Side-Chain Changes in a Nanobody Designed Against a Bdellovibrionota Protein

The target was a formamidopyrimidine-DNA glycosylase catalytic domain-containing protein from Bdellovibrionota.

Target sequence, possibly a single domain: MKTVIIVSKCSRIIKLNSTEDWFEFHFKGVCAGEALRKVRLKGRKDFNIRLGEEYLMFVSLISCAGGVFTGEILKLKALAECWDRS

Starting nanobody binder, numbered sequentially: QVQLQESGGGLVQPGGSLRLSCAASGSISDNYFMGWYRQAPGKQREPVAISLLYGQVRYAEPVKGRFTISRDNAQNKVYLQMNSLKPEDTAVYYCWLFDPVRERNSWGQGTQVTVSS

Predicted structure:
């Protein structure tokens, strides 16, 4: 299993089933030698991912071909919570 | 443990430029954020410029267009080019490193930047 760390903003939520959704993210990177065009991640609904919010995500790879990264979110944290303000 | 060594601070006239440098050493993971915070007297420490992952950067609004963060991943160094400096940029500037795997912050000792006639 390969785990990738992604920092990106949620741009779309696509219903999948009773416990999970697909989430799309705007992410600039490279996938199998090609520039990424799309990042689509499966995630649990109880992660409470919201449109327009940025997340630090630990993602398992499902596929990465043709500029499309498809994965599953293992864990996440809102990006604003990663920074020490004090 | 991560050690951060800053350099490049000093006294400069308004409109001038400075370049800050920071080197990280020790037990550094493959993925980490690095950047700069600052603290002016009587104020909270605030983020200035942050290098995330994969070339992603973020700037505080007051410094956009004037400051540029860059990074040398091979040497675990981060730089802050500070142009068009203003008196309100006067502060102690701290190098910062965040390890997202360990969820741990590391801080430098700080370097004074003073912008005054």
């Amino acid at each position: 299993m390969k785990t990738v760390i992604i920092v990106s903003k949620c741009s779309r939520i696509i219903k999948l089933n009773s416990t999970e959704d697909w989430f799309e993210f705007h992410f600039k990177g490279v996938c199998a030698g090609e520039a990424l065009r799309k990042v689509r991640l499966k995630g649990r609904k109880d992660f409470n991912i919201r449109l327009g919010e940025e997340y630090l995500m630990f993602v398992s790879l499902i596929s990465c071909a043709g500029g499309v990264f498809t994965g599953e979110i293992l864990k996440l944290k809102a990006l604003a919570e990663c920074w020490d303000r004090s | 443990q991560v050690q951060l060594q800053e350099s490049g601070g000093g006294l400069v006239q308004p409109g001038g430029s400075l370049r800050l440098s920071c080197a990280a050493s020790g037990s550094i993971s493959d993925n980490y954020f690095m950047g700069w915070y600052r603290q002016a007297p009587g104020k909270q420490r605030e983020p200035v410029a942050i290098s995330l992952l994969y070339g992603q950067v973020r700037y505080a609004e007051p410094v956009k267009g004037r400051f540029t963060i860059s990074r040398d991943n091979a040497q675990n160094k981060v730089y802050l080019q500070m142009n068009s400096l203003k008196p309100e940029d006067t502060a102690v500037y701290y190098c910062w490193l965040f390890d997202p795997v360990r969820e741990r912050n590391s801080w430098g000792q700080g370097t004074q930047v003073t912008v005054s006639s």

All structures and binding outcomes here were predicted by computation, and none was measured experimentally.

Round 1. The change p.Arg58Ile replaced a CDR2 arginine that formed a salt bridge with target Glu54 and lay against target Trp83. With isoleucine introduced, binding was predicted to weaken greatly, and the starting design remained the running best. The variant could not be placed reliably on the target. A short, uncharged side chain probably could not replace either the arginine's reach or its ion pair.

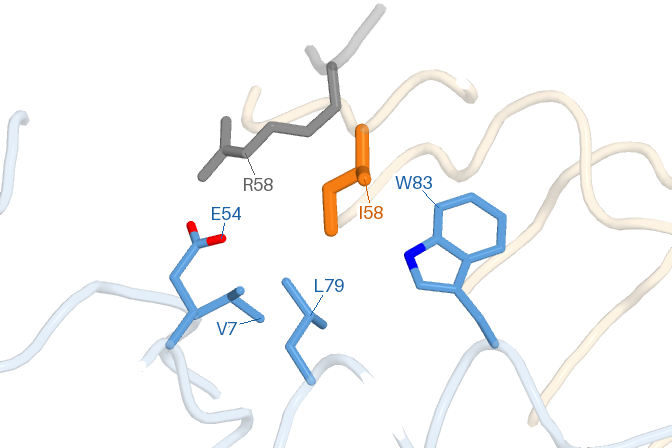
Close-up of p.Arg58Ile with target Glu54 and Trp83, showing the old side chain in gray, the new one in orange and target residues in blue. Here and below, any dashes link polar atoms that lie close in one sampled model; the text follows the consensus of the predictions, so the two can differ.

Round 2. Two CDR2 changes came together: p.Gln56Trp, at a residue grazing target Val7 and Phe27, and p.Arg58Lys, at the partner of target Glu54. Predicted binding dropped, and both were discarded. No dependable binding arrangement emerged. Lysine kept the charge but lacked arginine's broad guanidinium group, while tryptophan added bulk, so either could have been responsible.

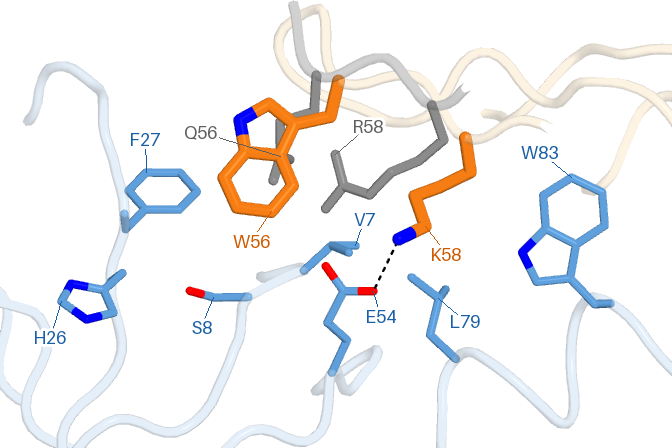
Close-up of p.Gln56Trp and p.Arg58Lys with target Val7, Phe27, Glu54 and Trp83.

Round 3. The change p.Arg58Gln, again beside target Glu54 and Trp83, was paired with p.Asn105Phe, at a CDR3 residue that only brushed target Cys82. The pair likely made a much looser binder in the model and was not kept. The variant's position was uncertain. Glutamine could not form a salt bridge, but its effect was inseparable from that of the phenylalanine.

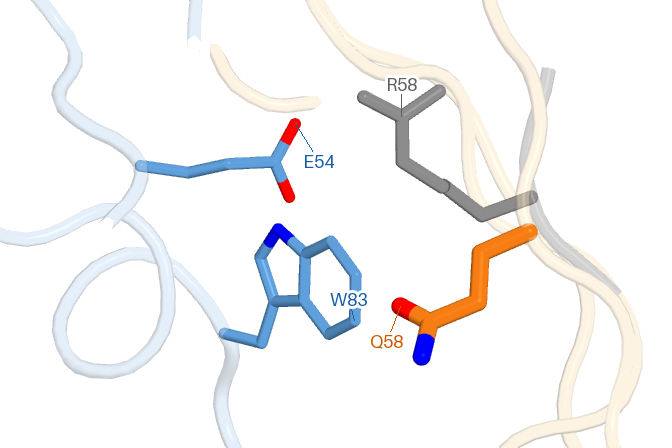
Close-up of p.Arg58Gln with target Glu54 and Trp83, the variant superimposed on the earlier design's pose.

Round 4. The change p.Arg58Val put a small, branched residue at the same contact with target Glu54 and Trp83. Computationally, this binder compared very unfavorably with the running best, and arginine stayed. Again no reliable complex appeared. Together with the isoleucine result, this suggested that a compact hydrophobic group was a poor substitute here.

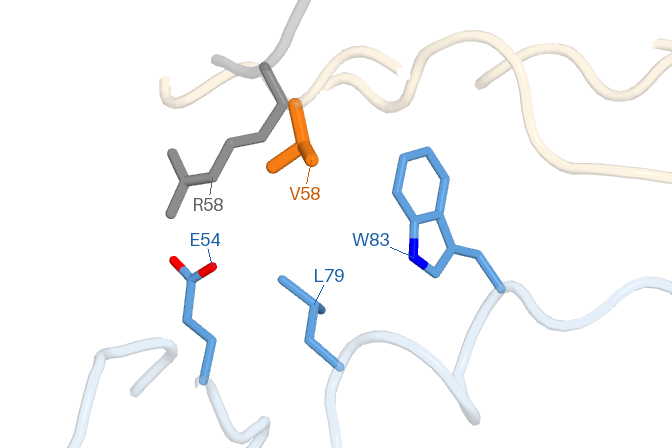
Close-up of p.Arg58Val with target Glu54, Leu79 and Trp83.

Round 5. In CDR2, p.Leu52Val shortened a residue resting on target Trp83, and p.Leu53Trp enlarged one resting on target Ile5. With both introduced, binding was expected to weaken sharply, so the leucines were retained. The model settled on no clear placement. A gap at one site or crowding at the other could have explained the loss.

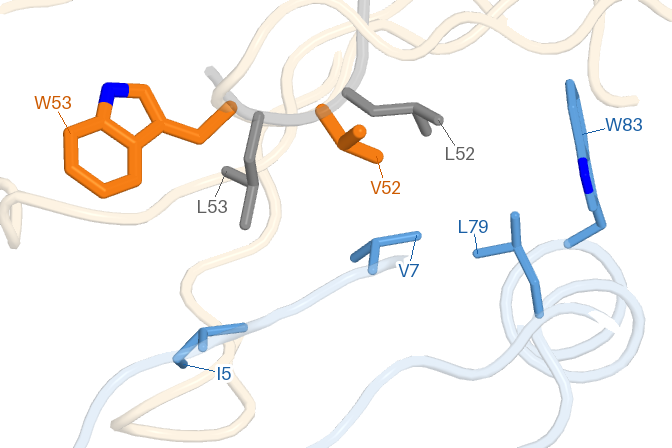
Close-up of p.Leu52Val and p.Leu53Trp with target Ile5, Val7, Leu79 and Trp83.

Round 6. The change p.Leu52Asn altered only the leucine lying against target Trp83. Modelled binding fell steeply, and the change was set aside. The variant lacked a trustworthy pose. Asparagine is close to leucine in size but polar, and burying its amide against an indole ring probably cost more than it returned.

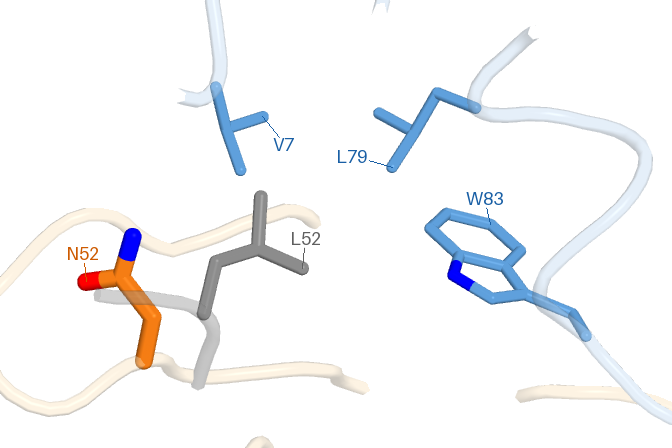
Close-up of p.Leu52Asn with target Val7, Leu79 and Trp83, the variant superimposed on the earlier design's pose.

Round 7. The change p.Tyr54His replaced a CDR2 tyrosine that hydrogen-bonded to the backbone of target Ile5 and leaned on target Phe27. It left the predicted binding neither clearly tighter nor looser, and tyrosine stayed. Histidine kept the Phe27 contact but lost the hydrogen bond. That bond therefore seemed dispensable, at least while a ring remained in place.

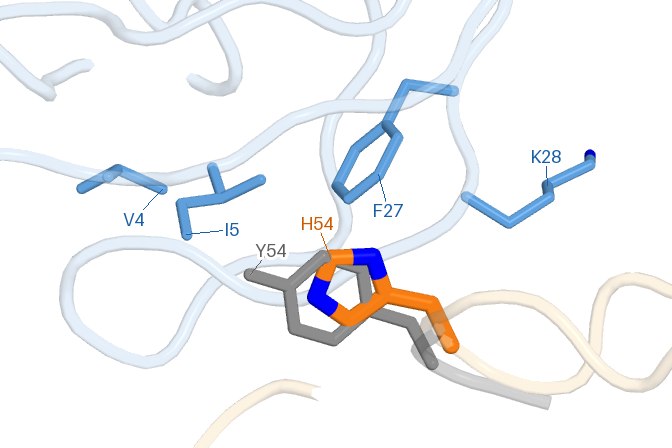
Close-up of p.Tyr54His with target Ile5 and Phe27.

Round 8. The change p.Phe98Pro replaced a CDR3 ring that sat against target Cys82. In the calculation, the variant bound far less favorably than the running best and was rejected. It had no well-defined position on the target. Proline offered less surface, lacked a backbone NH and may have distorted the base of the loop.

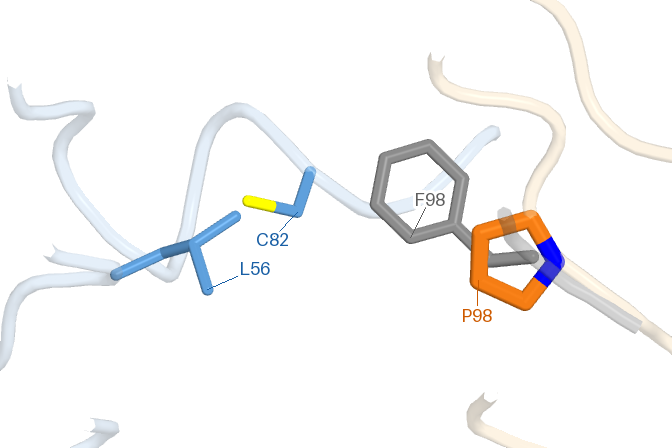
Close-up of p.Phe98Pro with target Leu56 and Cys82, the variant superimposed on the earlier design's pose.

Round 9. In CDR3, p.Phe98Leu altered the contact with target Cys82, and p.Pro100Val altered the contact with target Leu56. With these introduced, binding was predicted to improve, and the variant became the running best. Both new residues kept the old partners, while binder Leu53 gained contact with target Val7. Aliphatic side chains may have fitted this nonpolar surface better, though neither change could be credited alone.

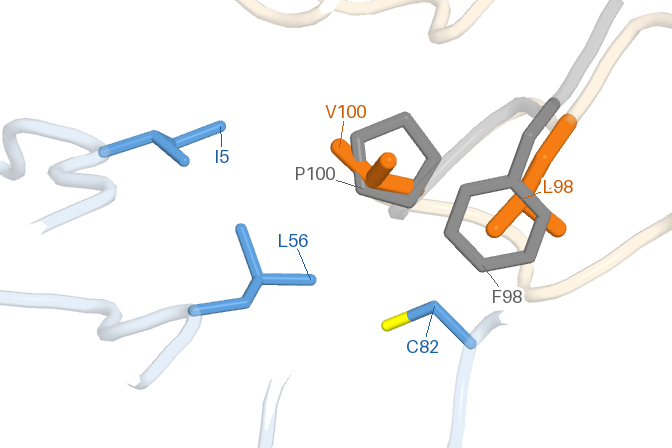
Close-up of p.Phe98Leu and p.Pro100Val with target Ile5, Leu56 and Cys82.

Round 10. The change p.Arg58Glu reversed the charge of the residue paired with target Glu54. Computed binding dropped, and arginine was retained. The glutamate touched target Trp83 but faced a like charge in Glu54, which probably repelled it. Binder Leu52 shifted from target Trp83 to Leu79, binder Pro47 reached Trp83, and binder Gln56 hydrogen-bonded to the target's Val7 backbone. The loss was milder than with isoleucine or valine, although against a different running best, so charge alone did not explain this position.

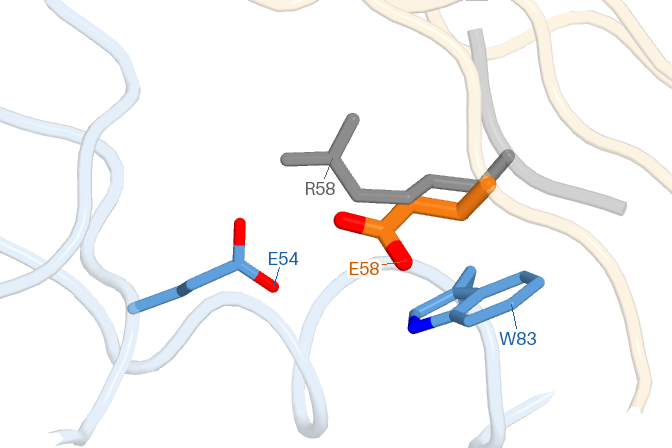
Close-up of p.Arg58Glu with target Glu54 and Trp83.

Round 11. The change p.Val100Asp placed an acid at the CDR3 contact with target Leu56. The model indicated a far looser binder, and valine stayed. No convincing complex was obtained. Proline and valine had both been accommodated here, whereas a carboxylate presumably had to shed water without finding a polar partner.

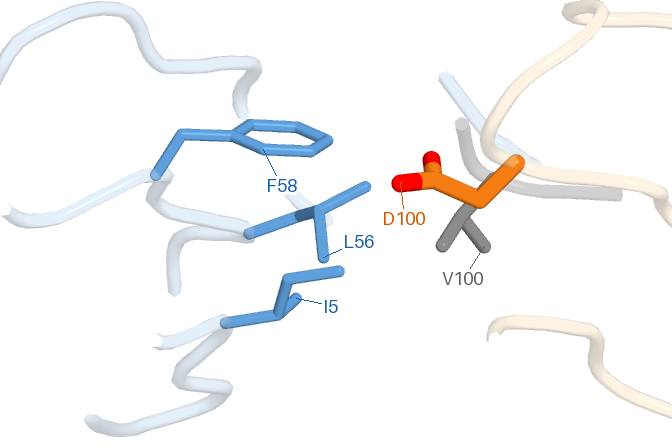
Close-up of p.Val100Asp with target Ile5, Leu56 and Phe58, the variant superimposed on the earlier design's pose.

Round 12. The change p.Phe33Trp enlarged a CDR1 ring nestled among target Val7, Leu56, Leu79 and Cys82. Computationally, this binder fared much worse than the running best and was abandoned. It could not be positioned with confidence. The larger indole was probably too bulky for a hydrophobic site that phenylalanine already filled.

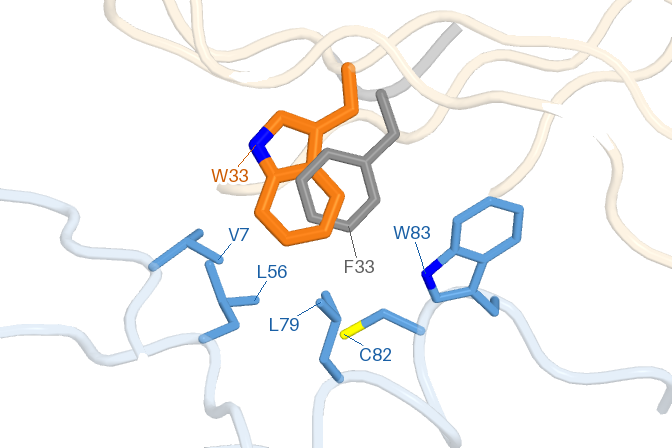
Close-up of p.Phe33Trp with target Val7, Leu56, Leu79, Cys82 and Trp83.

Round 13. The change p.Asp30Pro affected a CDR1 residue with no persistent target contact. With proline introduced, binding was predicted to strengthen, and this design became the running best. Proline made no steady contact either, but binder Gln56 gained a hydrogen bond to the backbone of target Val7, while binder Leu53 lost touch with that residue. The contacts did not clearly explain the gain; a stiffer loop was one possibility.

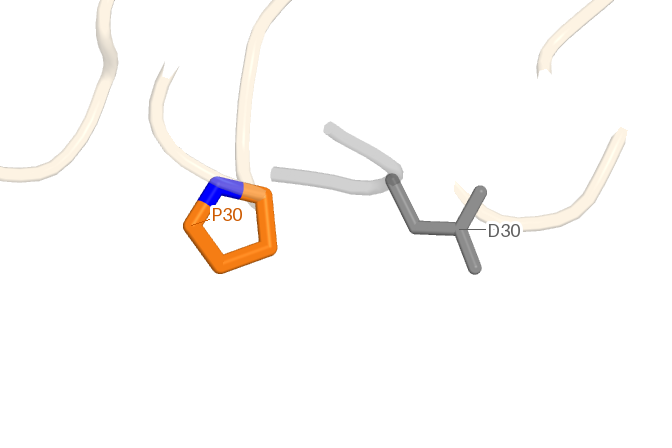
Close-up of p.Asp30Pro, the old binder superimposed on the new pose, with no target residue near enough to draw.

Round 14. The change p.Asn105Arg lengthened a CDR3 residue that by then skimmed target Arg85 and Ser86. Predicted binding rose, and the change entered the running best. Arginine lay against target Asp84, formed a salt bridge with it and hydrogen-bonded to the backbone of target Cys82. Binder Trp96 also hydrogen-bonded to Asp84, and framework residues Gln44 and Arg45 engaged target Ser86. This network apparently outweighed the nearby like charge of target Lys77.

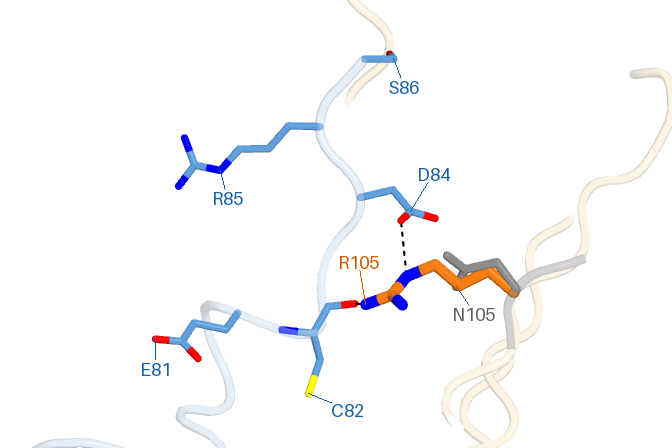
Close-up of p.Asn105Arg with target Cys82, Asp84, Arg85 and Ser86.

Round 15. The change p.Arg105Thr put a short polar residue in place of the arginine engaging target Cys82 and Asp84. It likely made a looser binder, by prediction, and was not adopted. Threonine had no lasting target contact, and binder Gln44 and Arg45 released target Ser86. Target Trp83 gained binder Tyr37 and Arg58 as partners but lost Phe33. Length and positive charge thus appeared to help secure the target's C-terminal tail.

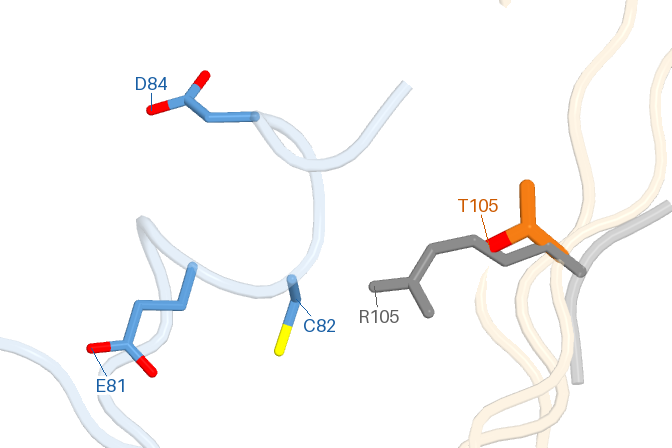
Close-up of p.Arg105Thr with target Glu81, Cys82 and Asp84.

Round 16. In CDR2, p.Leu52Tyr enlarged a contact with target Trp83, and p.Gln56Ile replaced the residue hydrogen-bonded to the backbone of target Val7. In the model, the variant bound far less favorably than the running best, which stood. Tyrosine met target Leu79 instead of Trp83, and isoleucine touched Val7 without the hydrogen bond. Despite new packing elsewhere, binder Phe33 lost Trp83 and the framework lost target Ser86. Either change could have disturbed the fit.

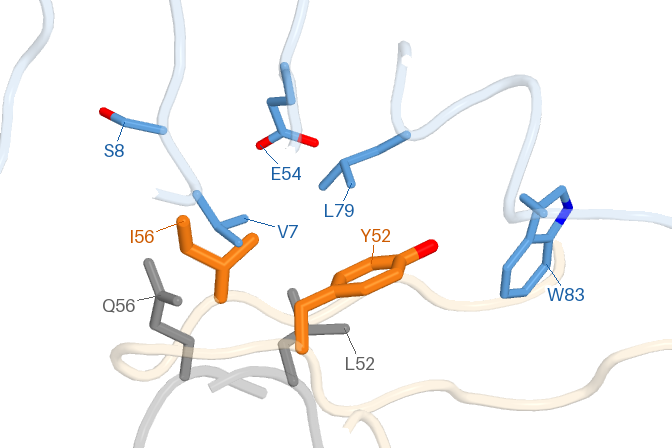
Close-up of p.Leu52Tyr and p.Gln56Ile with target Val7, Leu79 and Trp83.

Round 17. The change p.Leu53Gln, at the CDR2 contact with target Ile5, accompanied p.Glu103Asp, at a CDR3 salt bridge with target Lys77. With both introduced, binding was expected to weaken, and neither was kept. Aspartate preserved the bridge, but glutamine only grazed Ile5. Binder Gln44 and Trp96 also lost packing against target Ser86 and Asp84, respectively. Reduced hydrophobic contact was a plausible cause, although the shorter acid may have contributed.

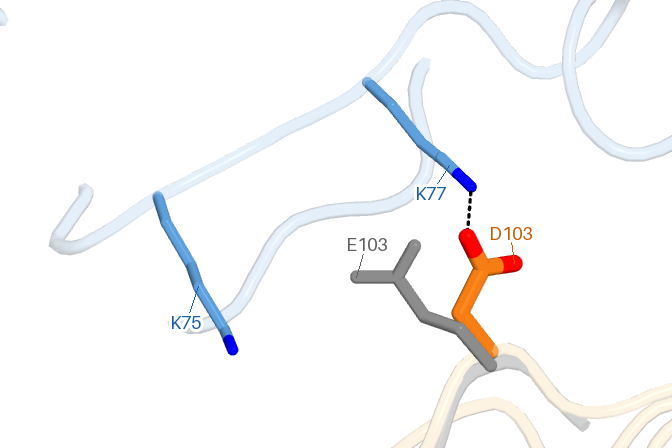
Close-up of p.Glu103Asp with target Lys75 and Lys77.

Round 18. The change p.Phe33Ala removed the ring touching target Val7, Leu56, Leu79, Cys82 and Trp83, while p.Tyr54Trp replaced the residue hydrogen-bonded to the backbone of target Ile5. Computed binding dropped sharply, and the running best was unchanged. The variant found no reliable placement. Alanine probably left a cavity, but a cost from tryptophan could not be excluded.

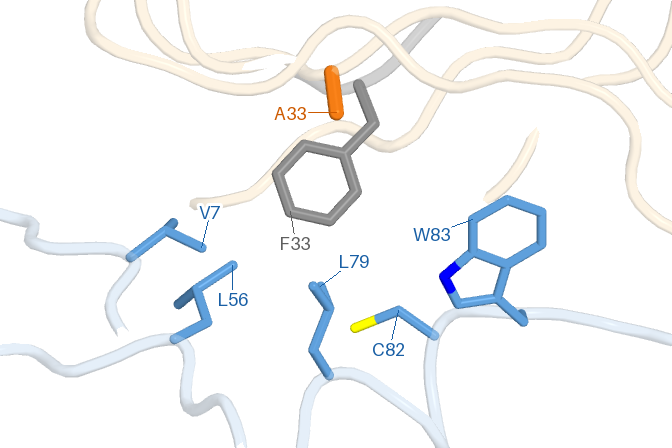
Close-up of p.Phe33Ala with target Val7, Leu56, Leu79, Cys82 and Trp83.

The best design overall came from round 14 and carried p.Asp30Pro, p.Phe98Leu, p.Pro100Val and p.Asn105Arg. It was predicted to bind far better than the starting design, with a confidently modelled interface.

Final binder sequence: QVQLQESGGGLVQPGGSLRLSCAASGSISPNYFMGWYRQAPGKQREPVAISLLYGQVRYAEPVKGRFTISRDNAQNKVYLQMNSLKPEDTAVYYCWLLDVVRERRSWGQGTQVTVSS

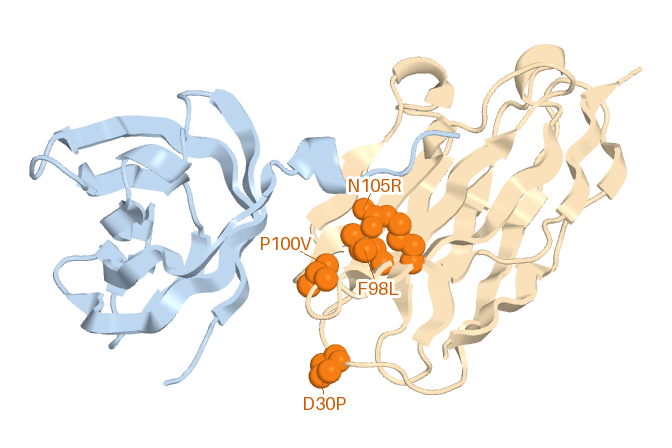
The whole final complex, with the target in pale blue, the binder in pale orange and side chains differing from the start as orange spheres.

For this target, the predictions favored closely fitted hydrophobic side chains. Binder Phe33 covered the patch formed by target Val7, Leu56, Leu79, Cys82 and Trp83, while binder Ile50, Leu52 and Trp96 also met Trp83. Leucine at binder position 53 suited target Ile5, and the pairing of Leu98 and Val100 suited target Cys82 and Leu56. Around these contacts, the predictions favored arginine at binder position 58 for target Glu54 and at 105 for target Asp84. Binder Glu103 paired with target Lys77, and framework residues helped hold the target's tail. Proline was preferred to aspartate at binder position 30, and position 54 accepted tyrosine or histidine.

The predictions argued against enlarging binder Phe33, putting a polar amide at 52, proline at 98 or an acid at 100, and exchanging the arginines at 58 and 105 for shorter, uncharged residues or, at 58, an acid.